A small alanine on a helix of bacterial L-asparaginase 1 marked the site addressed here, alongside a β-strand with its edge open for pairing. A 66-residue minibinder was varied against this target. All structures and outcomes were computational predictions, and none was tested experimentally.

Target sequence: MRHLTLITTGGTIEKTFNESSGAMENTHSVLPRMLRRIRLVDTRVNVIELMSKDSLLMTDDDRRRIADAVHAAGGGPGLVTESTGIVVLHGTDTLALTGEALHARFPEPRVPIILTGAMRPFEMTRSDALQNLTESLFAAGVLGPGVYCVAHGRALPFPGVEKDREARTFARRAGA

Starting binder: NDVLFFMWRVTEIDDPNAIVKARLVPASDPDLVTAESLAASERFLRRFMKNFRKLLREQEEAKRKQ

Backbone model:
Amino acid sequence: MRHLTLITTGGTIEKTFNESSGAMENTHSVLPRMLRRIRLVDTRVNVIELMSKDSLLMTDDDRRRIADAVHAAGGGPGLVTESTGIVVLHGTDTLALTGEALHARFPEPRVPIILTGAMRPFEMTRSDALQNLTESLFAAGVLGPGVYCVAHGRALPFPGVEKDREARTFARRAGA
Amino acid sequence: NDVLFFMWRVTEIDDPNAIVKARLVPASDPDLVTAESLAASERFLRRFMKNFRKLLREQEEAKRKQ
């Protein structure tokens, strides 16, 4: 049985067009709809809705809170859970800043720690949201301990990941 | 078994004394939600919250000793 912890922080990957209507019941994240389209055998997913923030507006305190949630989920030393892998849903603009912070905080993490996001929302044609979520959930079960950005068919280890705005994807920095 | 997922909405997480409100959201298939799977996810949430509150308290204590 794989036990995955999915920490959500906002970003295009989980947004819906109708998010403002009906917010009083639950977040109107598209995440439940995406998870229902994914089949993973012998897998339990616990989703922690930690925050919902535009990644351009995130502060150092926000990134520390994300790192604390990753640690509390069992990503770092001394605090244990059933989690065998951790996935962080994050806006793509500053995803790399959070990934560098997690790598600095957890140089030897206990499990794979994966950040992902989407360039296009799930409801749009040719969206990468379902793809990147699916790839990240798979990667959390097969990658070794480390901090990674997973998107668009690639797993890029930190440190040295950046957003390539022209290619609308992620890449390793030269010399990383 | 197919994916079993539980969603926990955590509010007021920054306050070490706040009562955390967690809520279950629909699983991938409601028929896959068993008493055992629910209990396992609730144990995970309790452990996660205990760990998170411990980290917050340690940060506050370290700040006060400076």

Initially, the binder's first strand paired with target Val45, Val47 and Glu49, while its helix set Phe48, Asn51, Phe52 and Leu55 around that target alanine, Ala72.

The first round put asparagine in place of Arg9, a binder strand residue that grazed target Glu49. Predicted binding was essentially unchanged, and arginine stayed. Asparagine made the same marginal contact, so little seemed to depend on this side chain.

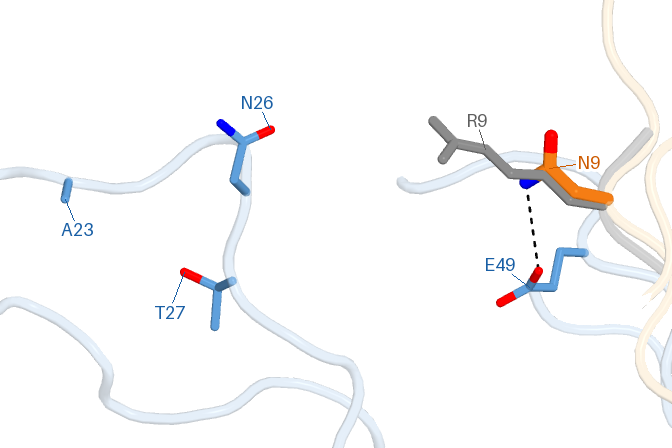
Asparagine (orange) in place of binder Arg9 (gray), with target Ala23, Asn26, Thr27 and Glu49 in blue. These views use one predicted model apiece and draw its polar contacts as dashes; some don't hold up in repeat predictions, and the text doesn't count them.

Round two tried tyrosine in place of Asp2, which formed a salt bridge from the binder's N-terminal loop to target Arg39. The calculation had no preference, and aspartate remained. Tyrosine only brushed target Leu40, Asp42 and Thr43, suggesting that the bridge was dispensable.

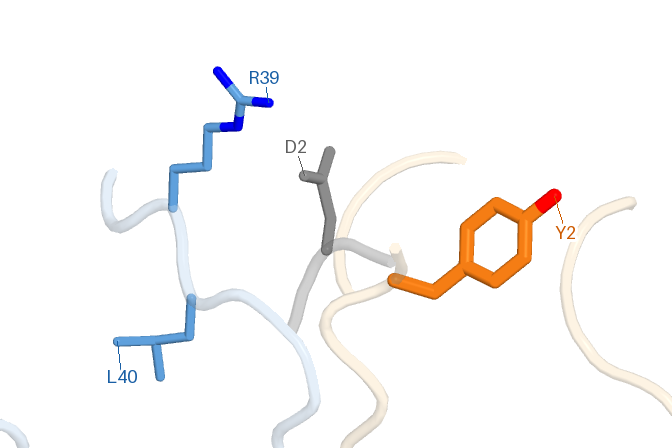
Tyrosine in place of binder Asp2, with target Arg39 and Leu40.

In round three the binder helix received glutamate in place of Ala40, which scarcely reached target Arg44 and Glu82. Predicted affinity held level, and the change was dropped. Glutamate formed a salt bridge with Arg44, but binder Asp14 lost its bridge to target Arg65, perhaps cancelling the gain.

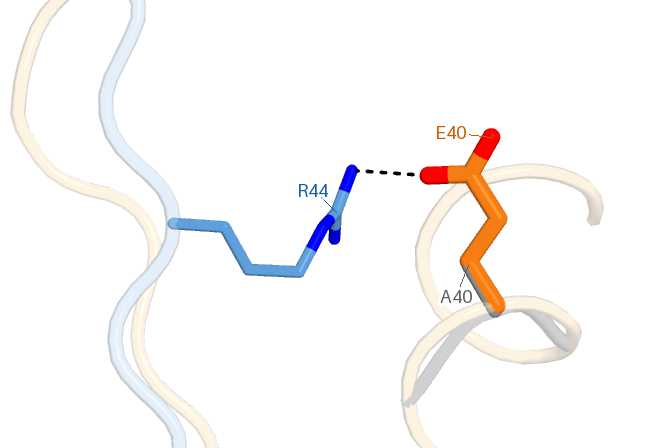
Glutamate in place of binder Ala40, beside target Arg44.

Round four put glycine in place of binder Asp2, the partner of target Arg39. This was favored by the calculation and became the best design so far. Glycine lay lightly against target Ile38, Arg39 and Leu40, and new packing elsewhere included binder Phe5 against target Arg36. Since tyrosine had removed the charge without benefit, glycine's backbone freedom was the likelier explanation.

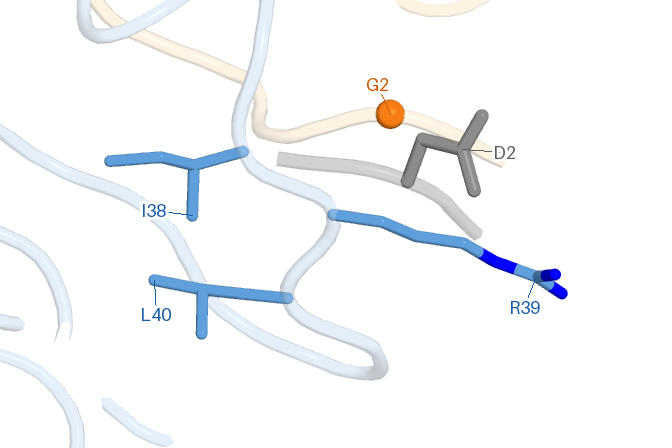
Glycine in place of binder Asp2, with target Ile38, Arg39 and Leu40.

Round five combined proline in place of Leu4, methionine in place of Leu45 and leucine in place of Phe52. In the binder's loop, Leu4 made a backbone hydrogen bond to target Val45. On its helix, Leu45 just reached target Ile48, and Phe52 covered target Leu50, Arg65, Asp68, Ala69 and Ala72. The variant was a far better predicted binder, and all three changes were carried forward. Proline kept the backbone bond, methionine packed against Ile48, and the smaller leucine rested on Asp68 and Ala72, while binder Asp15 gained a salt bridge to target Arg64. A stiffer loop or a better-seated helix could have contributed, but no change was tested alone.

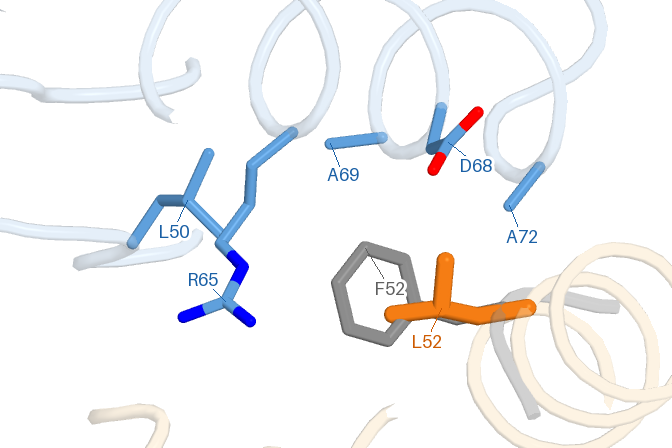
Leucine in place of binder Phe52, with target Leu50, Arg65, Asp68, Ala69 and Ala72.

Round six gave the binder glutamine in place of Phe5, tyrosine in place of Phe6 and leucine in place of Phe48. From the strand, Phe5 lay against target Pro32, Leu35 and Val45, and Phe6 paired with the target backbone at Val45 and Val47. From the helix, Phe48 covered target Ile48, Ala69, Ala72 and Ala73. Predicted affinity was much lower, and the set was discarded. Tyrosine preserved the pairing, but glutamine retained only Val45 and leucine lost Ala69. Reduced hydrophobic burial was a plausible cause, though the changes could not be separated.

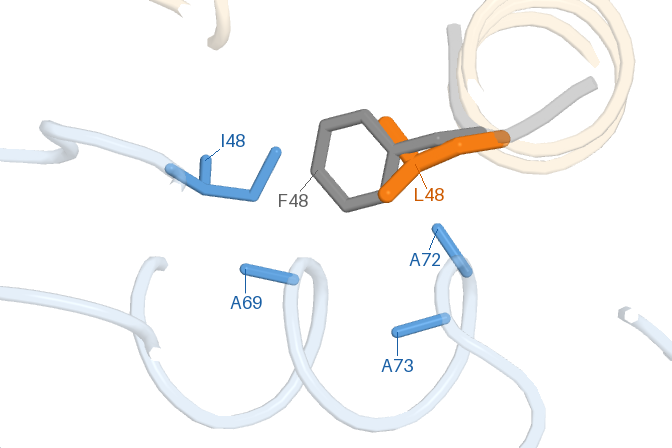
Leucine in place of binder Phe48, with target Ile48, Ala69, Ala72 and Ala73.

Round seven tested alanine in place of Ser37, a binder helix residue at the fringe of target Arg44. The modelled result was neutral, so serine stayed. Alanine was equally peripheral, implying little role for the hydroxyl.

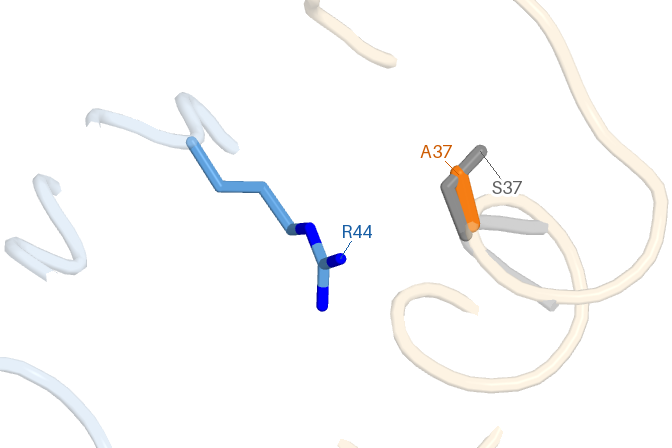
Alanine in place of binder Ser37, near target Arg44.

In round eight the binder took isoleucine in place of Pro4, glutamine in place of Ala40 and phenylalanine in place of Asn51. Pro4 bonded to the backbone of target Val45, and Ala40 skimmed target Arg44. Asn51, on the helix, hydrogen-bonded to the backbone of target Ala72 and packed against that residue and Leu79. The combination was predicted to impair binding and was not kept. Isoleucine maintained the backbone bond, and glutamine added a hydrogen bond to Arg44. Phenylalanine contacted target His71, Ala72 and Leu79 but could not supply asparagine's hydrogen bond, one possible source of the decline.

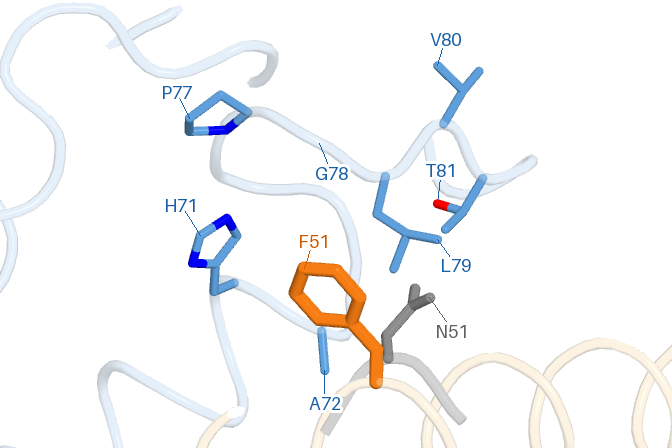
Phenylalanine in place of binder Asn51, with target His71, Ala72 and the loop around Leu79.

Round nine introduced glutamine in place of Met7 and glutamate in place of both Asn51 and Leu52. Binder Met7 rested on target Pro32, Val47 and Glu49; Asn51 met target Ala72 and Leu79, and Leu52 met target Asp68 and Ala72. The calculation strongly disfavored this variant, which was set aside. It could not be placed reliably on the target, so its contacts were unknown. Lost hydrophobic packing and negative charge near Asp68 were both possible reasons.

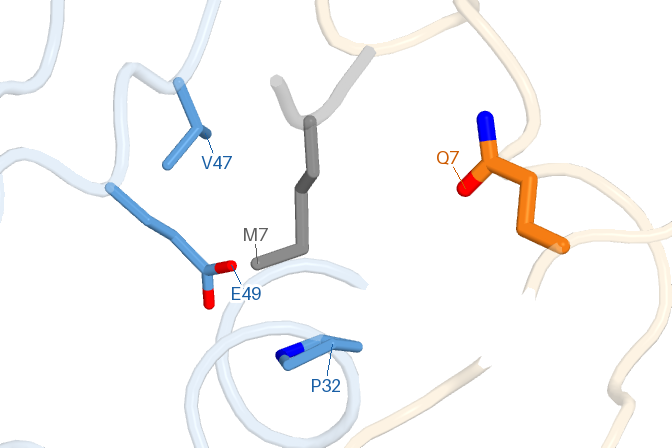
Glutamine in place of binder Met7, overlaid on the earlier design's pose, with target Pro32, Val47 and Glu49.

Round ten altered the binder helix with glutamate in place of Ala40, arginine in place of Asn51 and glutamate in place of Ala62. Ala40 bordered target Arg44, Asn51 held target Ala72 and Leu79, and Ala62 had no consistent partner. The result was expected to be a weaker binder and was not adopted. Glu40 bridged to Arg44, Arg51 kept the bond to Ala72 but left Leu79, and Glu62 stayed free. Binder Asp15 lost its bridges to target Arg64 and Arg65, which may have contributed.

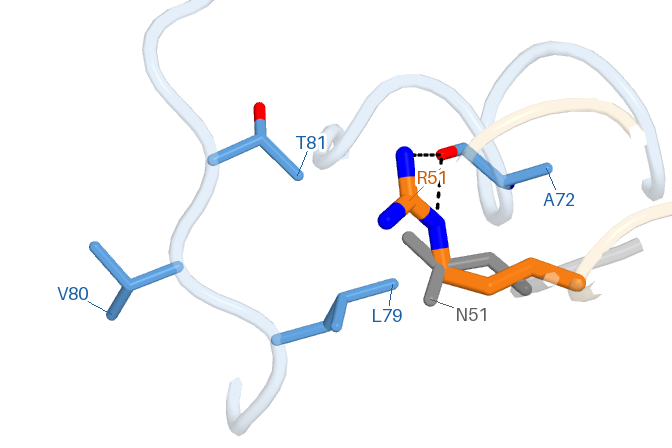
Arginine in place of binder Asn51, with target Ala72, Leu79, Val80 and Thr81.

Round eleven isolated arginine in place of binder Asn51, the neighbor of target Ala72 and Leu79. It was a far poorer predicted binder than the best design so far, and asparagine was retained. Arginine reproduced both the hydrogen bond and the packing, so local contacts did not explain the drop. Binder Asp15 again lost its bridges and Phe44 left target Thr5, hinting that the long, charged side chain disturbed the wider fit.

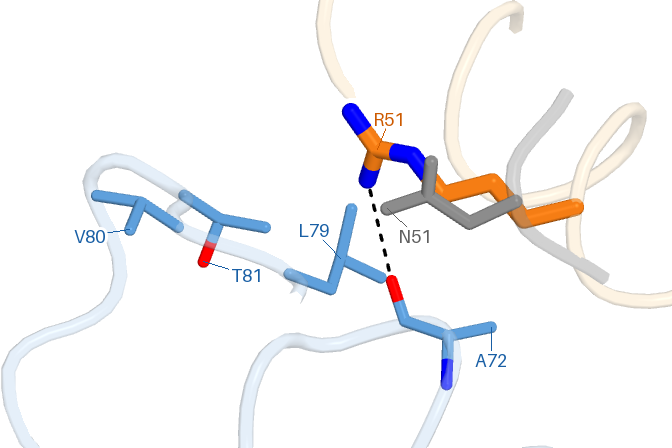
Arginine in place of binder Asn51 as a single change, with target Ala72, Leu79, Val80 and Thr81.

Round twelve tried lysine in place of binder Arg9, which by then packed against target Glu49 and formed a salt bridge with it. Computed affinity hardly moved, and arginine stayed. Lysine kept only the packing, again suggesting a tolerant position.

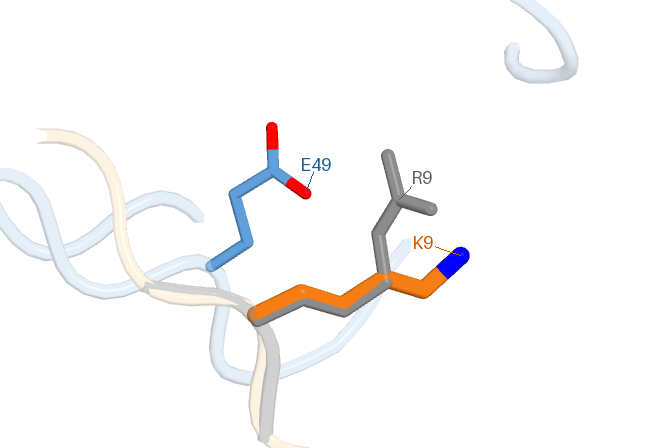
Lysine in place of binder Arg9, beside target Glu49.

Round thirteen put glutamate in place of Asp15, the binder loop residue bridging to target Arg64 and Arg65. The two were comparable in the calculation, and aspartate was kept. Glutamate preserved both bridges and packed against Arg65, a gain possibly offset by its approach to the like-charged target Asp68.

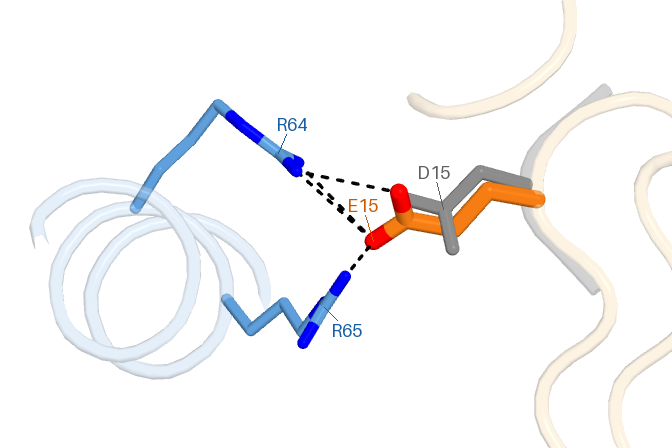
Glutamate in place of binder Asp15, with target Arg64 and Arg65.

Round fourteen placed serine in place of binder Phe6, whose backbone paired with target Val45 and Val47. No appreciable change in binding was predicted, and phenylalanine remained. Serine made the same bonds, so this position appeared to work through its main chain.

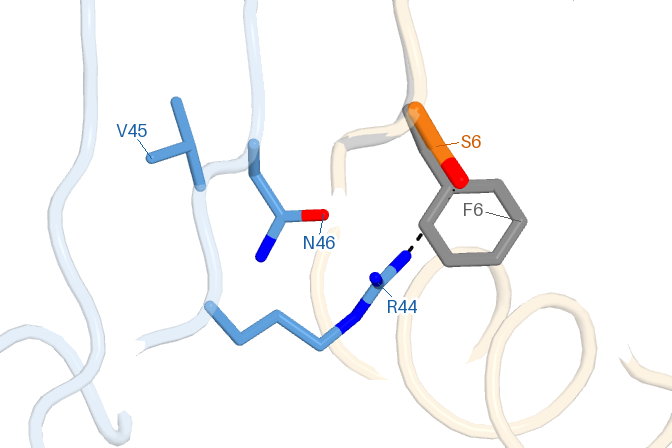
Serine in place of binder Phe6, with target Arg44, Val45 and Asn46.

Round fifteen tested alanine in place of Pro26, which sat in the binder's second strand without a lasting target contact. The change was predicted to improve binding and was kept. Alanine only grazed target Pro32, but nearby binder Asp29 gained a salt bridge to target Arg36. Removing proline's constraint may have let the following loop settle closer.

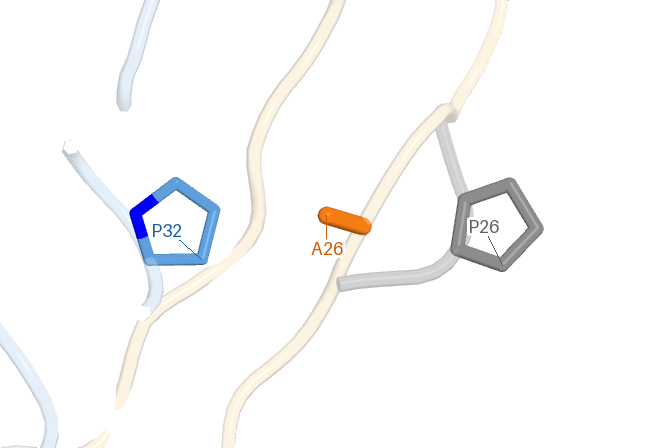
Alanine in place of binder Pro26, near target Pro32.

This variant, carrying Gly2, Pro4, Ala26, Met45 and Leu52, was the best overall and a far better predicted binder than the start, with a confidently modelled interface.

Final binder: NGVPFFMWRVTEIDDPNAIVKARLVAASDPDLVTAESLAASERFMRRFMKNLRKLLREQEEAKRKQ

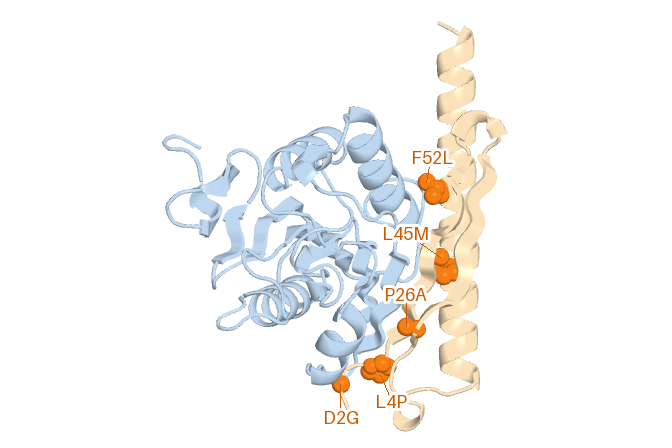
The final complex, with the target pale blue, the binder pale orange and side chains that differ from the start as orange spheres.

The predictions favored a binder strand paired with target Val45, Val47 and Glu49, with hydrophobic Phe5 and Met7 covering the patch around target Pro32. They also favored a helix laying nonpolar Phe44, Met45, Phe48, Leu52 and Leu55 across the surface around target Ile48 and Ala72, with a compact, neutral Asn51 bonding to the Ala72 backbone. At the rim, acidic binder residues 15 and 29 met target arginines, and glycine was preferred at position 2. Binder positions 6, 9, 37 and 40 tolerated the single changes tried. The calculation argued against arginine at binder position 51 and proline at 26. Less certainly, since these came only in combination, it disfavored polar residues at 5 and 7, a smaller side chain at 48, phenylalanine at 51, and acids at 51 and 52.